The target is a PD-(D/E)XK nuclease-like domain-containing protein from Bacillales, and the sequence shown may be just one domain of it: MAKLSGEWSQAQNENLLLGSYVHAWLEGTLEQFKENNPSLFTKKGELYAQYHHANQMIQTLQEDPFIMLVLEGQKEVIATAEFAEALWKIKMDVYNPEQFRIADLKTVRDINGKHWDKNQEYVSFVEAFGYLRQMALYLEIERLWAGRDTWLEALIVAVSKCPA

The binder is a 91-residue minibinder, and this is the starting design: MEIYIYFLATKRSKDRLKLIKEFAEENKVKVKVTKGDGFYERKYEFEGGTLIINFPTDEDGEIIGFRLQPEESASEVYKFLFNQPDKEEKQ

Here is the predicted structure of the unmutated complex.
């Protein structure tokens, strides 16, 4: 029996750093993120190949003017409100109340064992279902925090990692 | 790389779904429906491309959101449908 726990743990760390890398780009702090995460780079200062997917994701997002329109707004906005007898604190990836929307950026992972397929281009519906419920909570906390009578629109932009 | 957009089923997003259905009906677009566990999928085969909409549902079958996946040539239809102006329900 091969010991695979180290590879599995390393893959999880790489996925977390990949997501954080793309989010740092979204909020405009990517250079600081690189400085704070030297493990992304070799001793010669070259980005490790497993993180090249993060740059590919960023390029894909940047090349789509519709996606860039959806991602316009204030970044990393914190809202708090009392809900269900507790104080909730949320952080919205992109907040654009003038356009009536909250957008959340996800780097998609195959958590349920489903993989990117040329003929089936989708994320796991369990994951999408959970993300949509999270956005429903965010809409309600934002509504209470901002004093609104109605929800904004919530959407998730998911960029899928594709093996070359 | 692929980009997917998921919308929570709200009053605003439901208008988008209605517009898509009306547009497809007016243009006699082929529609294929596939049902799965906790979702169903409609595939609209427009002349300029294909628009795939997945409708995740909760345990009671209520639509809780949808995913749009336009093929490249269909992206203009998708952008048109997404950019429809909001309408106040009581105004």
């Amino acid at each position: 029996m091969a010991k695979l726990s180290g590879e599995w743990s390393q893959a999880q760390n790489e996925n977390l750093l990949l997501g954080s890398y793309v989010h740092a780009w979204l909020e405009g702090t990517l250079e600081q993120f690189k400085e704070n995460n030297p493990s992304l780079f070799t001793k010669k200062g070259e980005l490790y190949a497993q993180y090249h997917h993060a740059n590919q994701m960023i390029q894909t997002l940047q090349e789509d003017p519709f996606i860039m329109l959806v991602l316009e707004g204030q970044k990393e906005v914190i809202a708090t409100a009392e809900f269900a007898e507790a104080l909730w604190k949320i952080k919205m990836d992109v907040y654009n109340p003038e356009q009536f929307r909250i957008a959340d950026l996800k780097t998609v992972r195959d958590i349920n064992g489903k993989h990117w397929d040329k003929n089936q281009e989708y994320v796991s519906f369990v994951e999408a279902f959970g993300y949509l419920r999270q956005m429903a909570l965010y809409l309600e906390i934002e509504r209470l925090w901002a004093g609104r009578d109605t929800w904004l629109e919530a959407l998730i932009v998911a960029v899928s990692k594709c093996p070359a | 790389m692929e980009i997917y957009i998921y919308f929570l089923a709200t009053k605003r997003s439901k208008d988008r779904l209605k517009l898509i259905k009306e547009f497809a009906e007016e243009n006699k677009v082929k529609v294929k429906v596939t049902k799965g566990d906790g979702f169903y999928e409609r595939k609209y085969e427009f002349e300029g491309g294909t628009l795939i909409i997945n409708f995740p549902t909760d345990e009671d079958g209520e639509i809780i959101g949808f995913r749009l996946q336009p093929e490249e040539s269909a992206s203009e239809v998708y952008k048109f449908l997404f950019n429809q102006p909001d309408k106040e329900e009581k105004q």

Everything here, from the poses to the verdicts on binding, comes out of a structure prediction model; none of it has been measured in a lab.

The site centers on a target strand, E153 to S160. The binder's first strand, residues 2 to 8, runs alongside it, with backbone hydrogen bonds to A154, I156, A158 and S160. Around that strand, the target offers mostly greasy surface: T60, L61, F66 and I67 on one part, A128, L132 and A136 on another. Binder residues M1, I3, I5, Y6 and L8 fill much of it. There is charge too: the binder's R16 forms a salt bridge with the target's E153. From the binder's second helix, Y78 and F82 both rest against the target's F66.

Each variant below is made from the parent, meaning the best design so far. A swap is carried forward only if its variant takes over as parent.

Does the E2Q, Y78F variant bind the target less well than the parent?

Prediction: No, about as well, so the parent stays. Position 2 sits on the first strand and meets the target through its backbone, which still bonds to S160 after the swap. At position 78, phenylalanine keeps tyrosine's ring against F66 and drops only the hydroxyl. Little contact changes, which probably explains the tie.

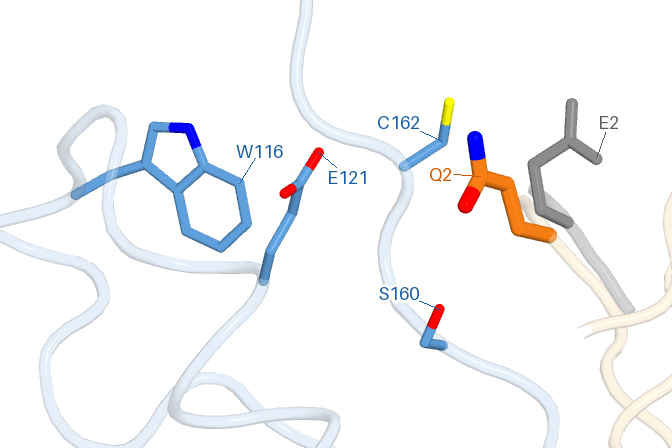
Close-up of E2Q near target residues W116, E121, S160 and C162, with the old side chain in gray, the new one in orange and the target in blue. These views use one predicted model apiece and draw its polar contacts as dashes; the text goes by what most predictions agree on, which may be fewer bonds.

Is Y4S, together with Y78F, an upgrade?

Prediction: Yes, an upgrade, and both swaps carry forward into a new parent. Y4 packs on S160; S4 gives that up but keeps the backbone bond to A158. Elsewhere, Y6 now reaches Y131, I64 reaches L132, and the binder's S75 hydrogen-bonds to D64. Perhaps a small polar residue simply suits position 4 better than a bulky ring. Y78F was also in the previous, neutral variant, which hints that Y4S matters more, but neither swap is tested alone.

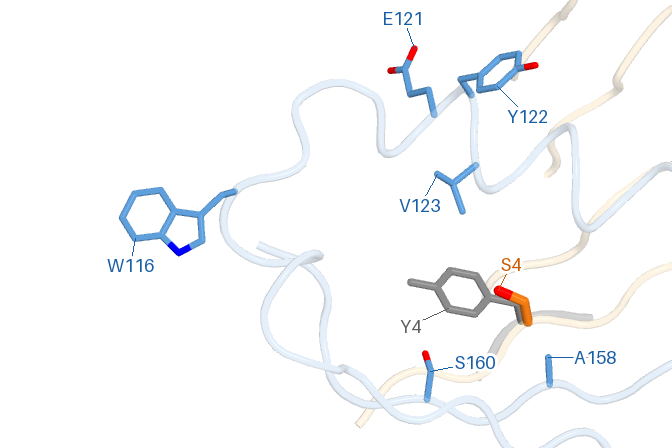
Close-up of Y4S near target residues W116, E121, Y122, V123, A158 and S160.

Evaluate the effect of I3A and S75A on the affinity of the binder for the target.

Prediction: Affinity decreases. I3 packs on T60, L61 and I67, while A3 touches only V159. On the second helix, S75 loses its hydrogen bond to D64 and its contacts with F66. The likely cost is lost greasy surface at one position and lost polar contact at the other, in shares this variant can't separate. The parent stays.

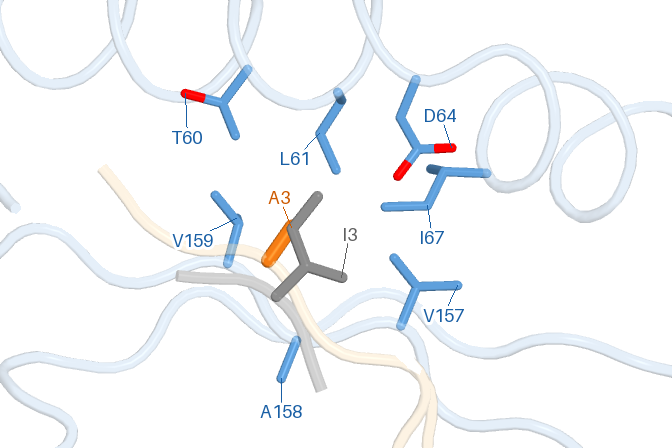
Close-up of I3A near target residues T60, L61, D64, I67, V157, A158 and V159.

Does the I3A, I5V, Y6T variant bind less well than the parent?

Prediction: Yes, less well. All three swaps shrink side chains on the first strand. A3 again loses T60, L61 and I67, V5 loses I67, and T6 keeps its backbone bond to I156 but none of the packing that Y6 has on A128, Y131, I156 and A158. The whole pose shifts as well. Reduced hydrophobic contact is a reasonable explanation, shared among the three. The parent stays.

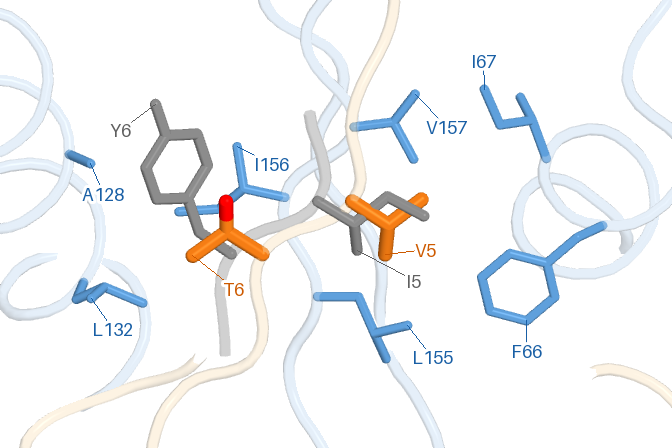
Close-up of Y6T and I5V near target residues F66, I67, A128, L132, L155, I156 and V157.

Is I3N, paired with R12L, an upgrade?

Prediction: No, a steep downgrade, and the model no longer settles on a reliable pose. In the parent, I3 lies against T60, L61 and I67, a poor setting for a polar asparagine. R12, on the first helix, packs on F100 and the acidic E153, and leucine removes its positive charge. Either loss could plausibly hurt. The parent stays.

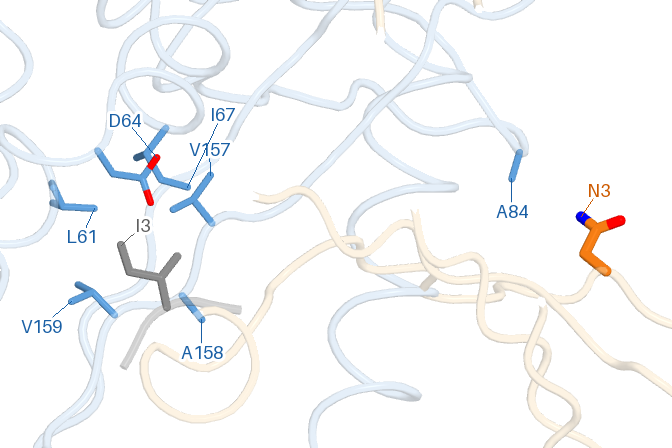
Close-up of I3N, laid onto the parent's pose, near target residues L61, D64, I67, A84, V157, A158 and V159.

Evaluate the effect of Y6E and G65M on the affinity of the binder for the target.

Prediction: Affinity falls sharply, again without a trustworthy pose. Y6 packs on A128, Y131, I156 and A158; glutamate would bring a negative charge to that largely nonpolar patch, a likely source of trouble. G65, which only grazes L132 in the parent, becomes a much larger methionine, so its share of the drop remains open. The parent stays.

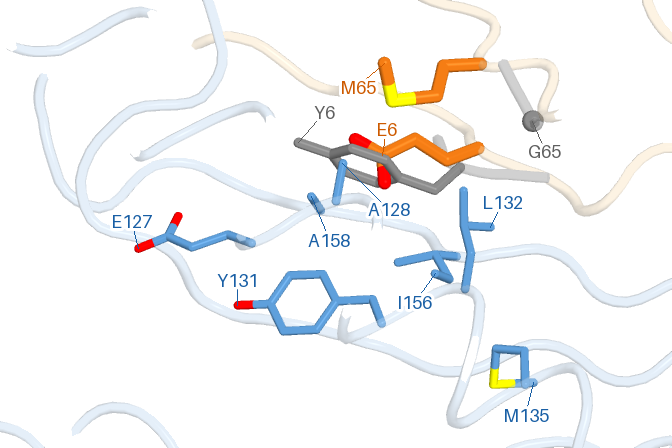
Close-up of Y6E and G65M near target residues E127, A128, Y131, L132, M135, I156 and A158.

Does the S4Q, S75T variant bind less well than the parent?

Prediction: Yes, less well. Q4 keeps the backbone bond to A158 and even gains contact with I111. T75, though, loses the hydrogen bond to D64 and the packing on P65, leaving only faint contact with D64 and F66. The weakened contact at position 75 may be the reason, though Q4 could contribute. The parent stays.

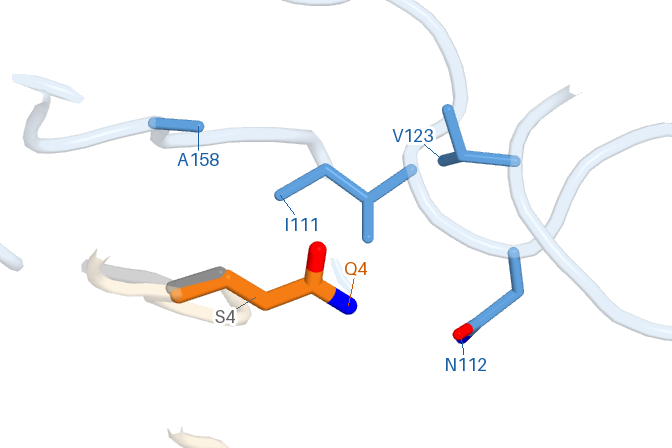
Close-up of S4Q near target residues I111, N112, V123 and A158.

Is the trio M1H, E2F and I64Y an upgrade?

Prediction: No, a large downgrade. That is surprising at the strand's start, where H1 gains a hydrogen bond to Q56 and contacts with C162 and P163, and F2 picks up A164. Meanwhile Y64, in a loop, loses I64's packing on F129 and L132, and Y6 lets go of Y131. Those losses may matter, but the contacts alone don't account for so big a drop. The parent stays.

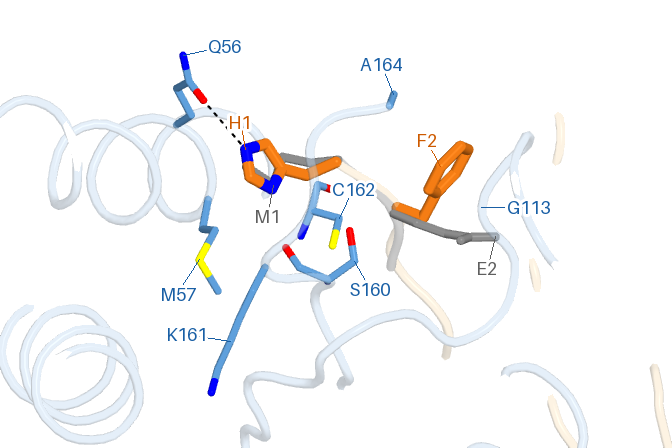
Close-up of M1H and E2F near target residues Q56, M57, G113, S160, K161, C162 and A164.

Evaluate the effect of I3V, F7S and F39K on the affinity of the binder for the target.

Prediction: Affinity drops heavily, and no dependable pose emerges. I3V is a mild trim of a greasy side chain. F7S is more drastic, replacing a ring that packs on E153 and L155 with a small polar group. F39 only grazes E121 in the parent. Loss of hydrophobic surface is a plausible cause, but the three swaps can't be told apart. The parent stays.

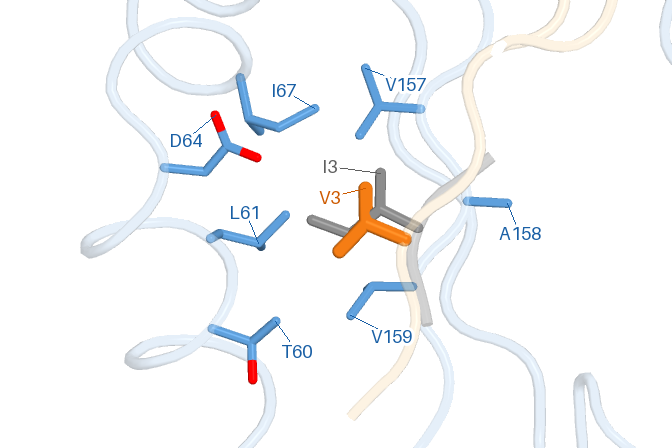
Close-up of I3V near target residues T60, L61, D64, I67, V157, A158 and V159.

Does the L8F, L68M, F78L variant bind less well than the parent?

Prediction: No, it binds much better, and all three swaps carry forward into a new parent. L8 already packs on L132, M135, A136 and W151; F8 keeps those, adds L139, and has a backbone bond to A154. L78 still packs on F66, and position 68 has no steady target contact before or after. The larger aromatic ring at position 8 is the likeliest contributor, though it isn't tested alone.

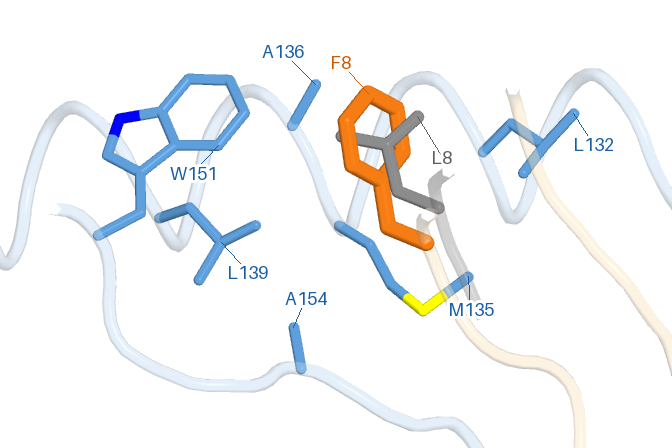
Close-up of L8F near target residues L132, M135, A136, L139, W151 and A154.

Is S75A with F82Y an upgrade?

Prediction: No, a downgrade. A75 still packs on P65 but loses the hydrogen bond to D64. Y82 stays on F66 and gains a hydrogen bond to E153, while F7 and R16 both lose their packing on E153. The new bond apparently doesn't make up for what goes missing. The parent stays.

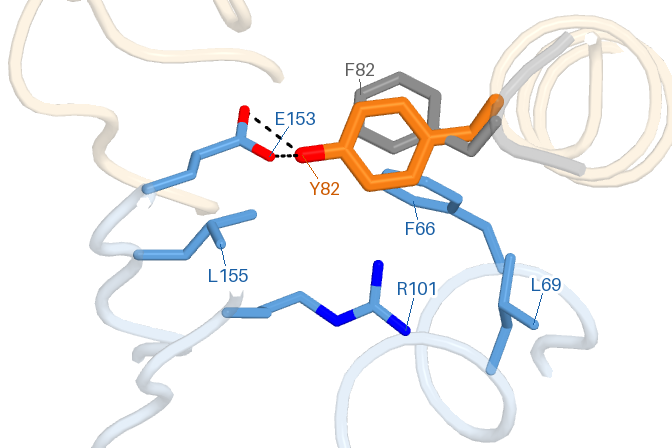
Close-up of F82Y near target residues F66, L69, R101, E153 and L155.

Evaluate the effect of E26D, Y40I and S75A on the affinity of the binder for the target.

Prediction: Affinity decreases strongly. Positions 26 and 40 have no steady contact with the target, before or after. The one direct loss is the hydrogen bond from S75 to D64, which seems too little to explain the size of the fall. An effect on the binder's own fold is possible, but the contacts can't show it. The parent stays.

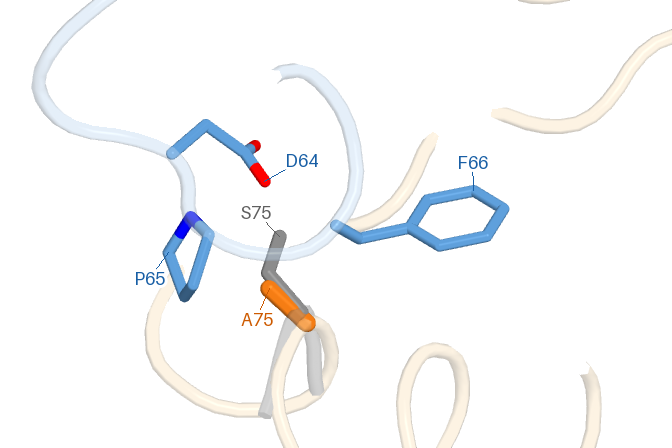
Close-up of S75A near target residues D64, P65 and F66.

Does the E76G, K79Y variant bind less well than the parent?

Prediction: No, just about as well, so the parent stays. Both positions are on the second helix, packing on P65. G76 has no side chain to reach the target, while the ring of Y79 covers P65, F66 and L69. Contact lost at one position and gained at the other may roughly cancel out.

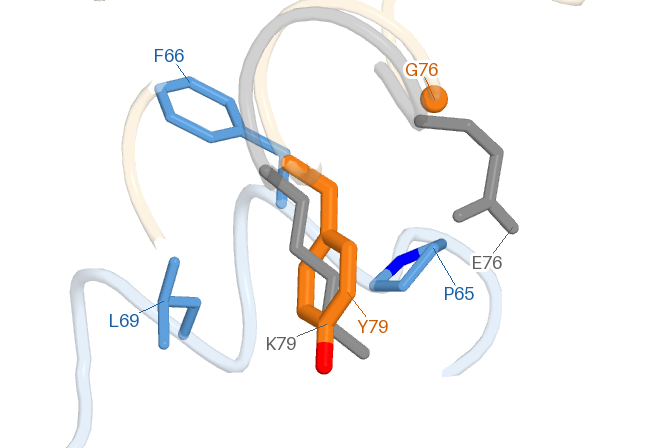
Close-up of K79Y and E76G near target residues P65, F66 and L69.

Is the combination R67Q, Q69E and F82Y an upgrade?

Prediction: No, a big downgrade. Y82 still packs on F66, and R12 gains a salt bridge with E153. Yet I3 loses V159, I5 loses L155 and Y6 loses A158, so the first strand's grip thins. R67 only brushes W116 in the parent, and position 69 touches nothing steadily. Why these swaps disturb the strand isn't clear from the contacts. The parent stays.

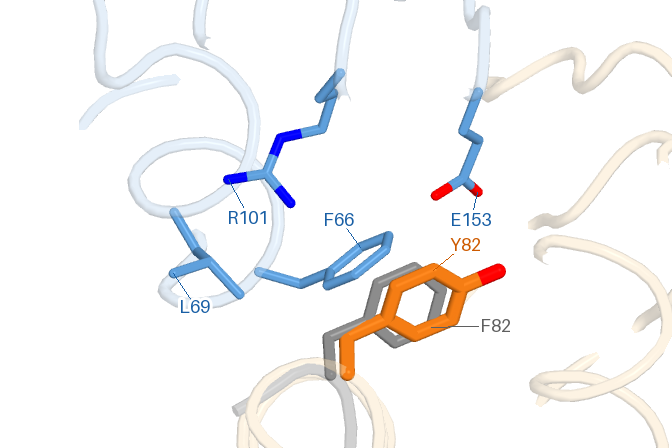
Close-up of F82Y near target residues F66, L69, R101 and E153.

Evaluate the effect of Y6L, F8E and S75L on the affinity of the binder for the target.

Prediction: Affinity plunges, and the pose can't be trusted. F8 sits among L132, M135, A136, L139 and W151, where a glutamate's charge is a poor match. Y6L gives up an aromatic ring that packs on Y131 and A158, and S75L removes the group that hydrogen-bonds to D64. The charge is the most obvious suspect, but not an isolated one. The parent stays.

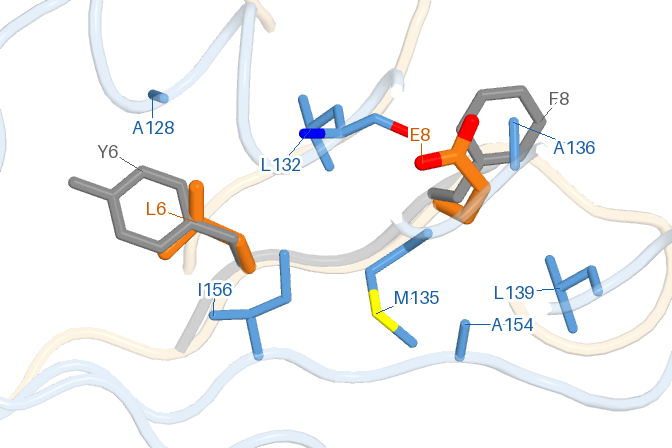
Close-up of F8E and Y6L near target residues A128, L132, M135, A136, L139, A154 and I156.

Does the I3Y, F8K, F82I variant bind less well than the parent?

Prediction: Yes, far less well. Y3 gains a hydrogen bond to D64 but loses T60, L61 and V159. K8 keeps its backbone bond to A154 and much of the packing, but loses L132 and puts a positive charge in a greasy pocket. I82 still packs on F66. Poorer hydrophobic matching at positions 3 and 8 is a fair inference. The parent stays.

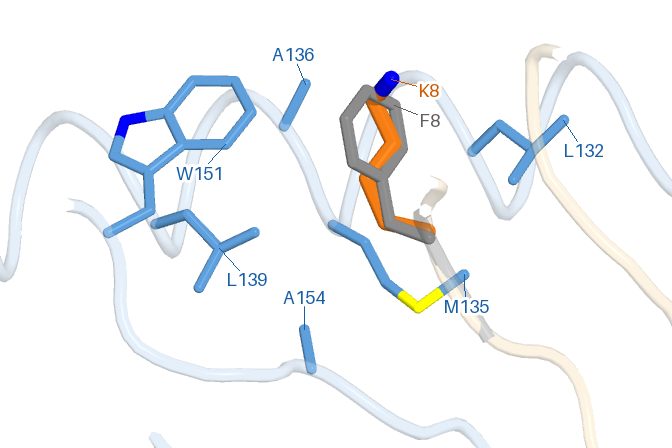
Close-up of F8K near target residues L132, M135, A136, L139, W151 and A154.

The best design overall is therefore the parent that came out of the L8F, L68M, F78L variant. It differs from the start by Y4S, L8F, L68M and Y78L, and is predicted to bind far better: MEISIYFFATKRSKDRLKLIKEFAEENKVKVKVTKGDGFYERKYEFEGGTLIINFPTDEDGEIIGFRMQPEESASEVLKFLFNQPDKEEKQ

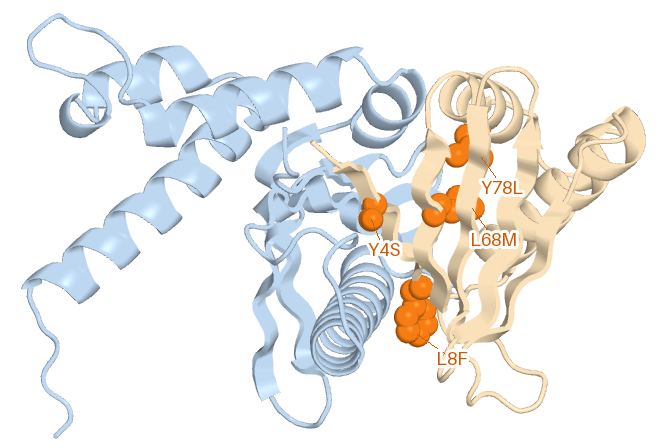
The whole final complex, with the target in pale blue, the binder in pale orange, and the side chains that differ from the start as orange spheres.

What does this target want from a binder? The predictions favor a first strand that pairs with the target's E153 to S160 strand and carries greasy side chains. Position 3 does best with isoleucine, against T60, L61 and I67; alanine, asparagine, valine and tyrosine all appear in weaker variants. Position 6 favors tyrosine over threonine, glutamate or leucine, and position 8 favors phenylalanine, with charge there best avoided. Position 4 seems to prefer a small serine to tyrosine or glutamine.

On the second helix, serine at position 75 looks worth keeping for its bond to D64: alanine, threonine and leucine all come with weaker predictions. Position 78 needs something hydrophobic against F66, and phenylalanine at 82 is the safe choice. Positions 76 and 79 look more forgiving, at least when changed together. Near E153, the basic R12 and R16 suit the acidic partner. Nearly all these swaps were made in company, so each preference is a lean, not a proven rule.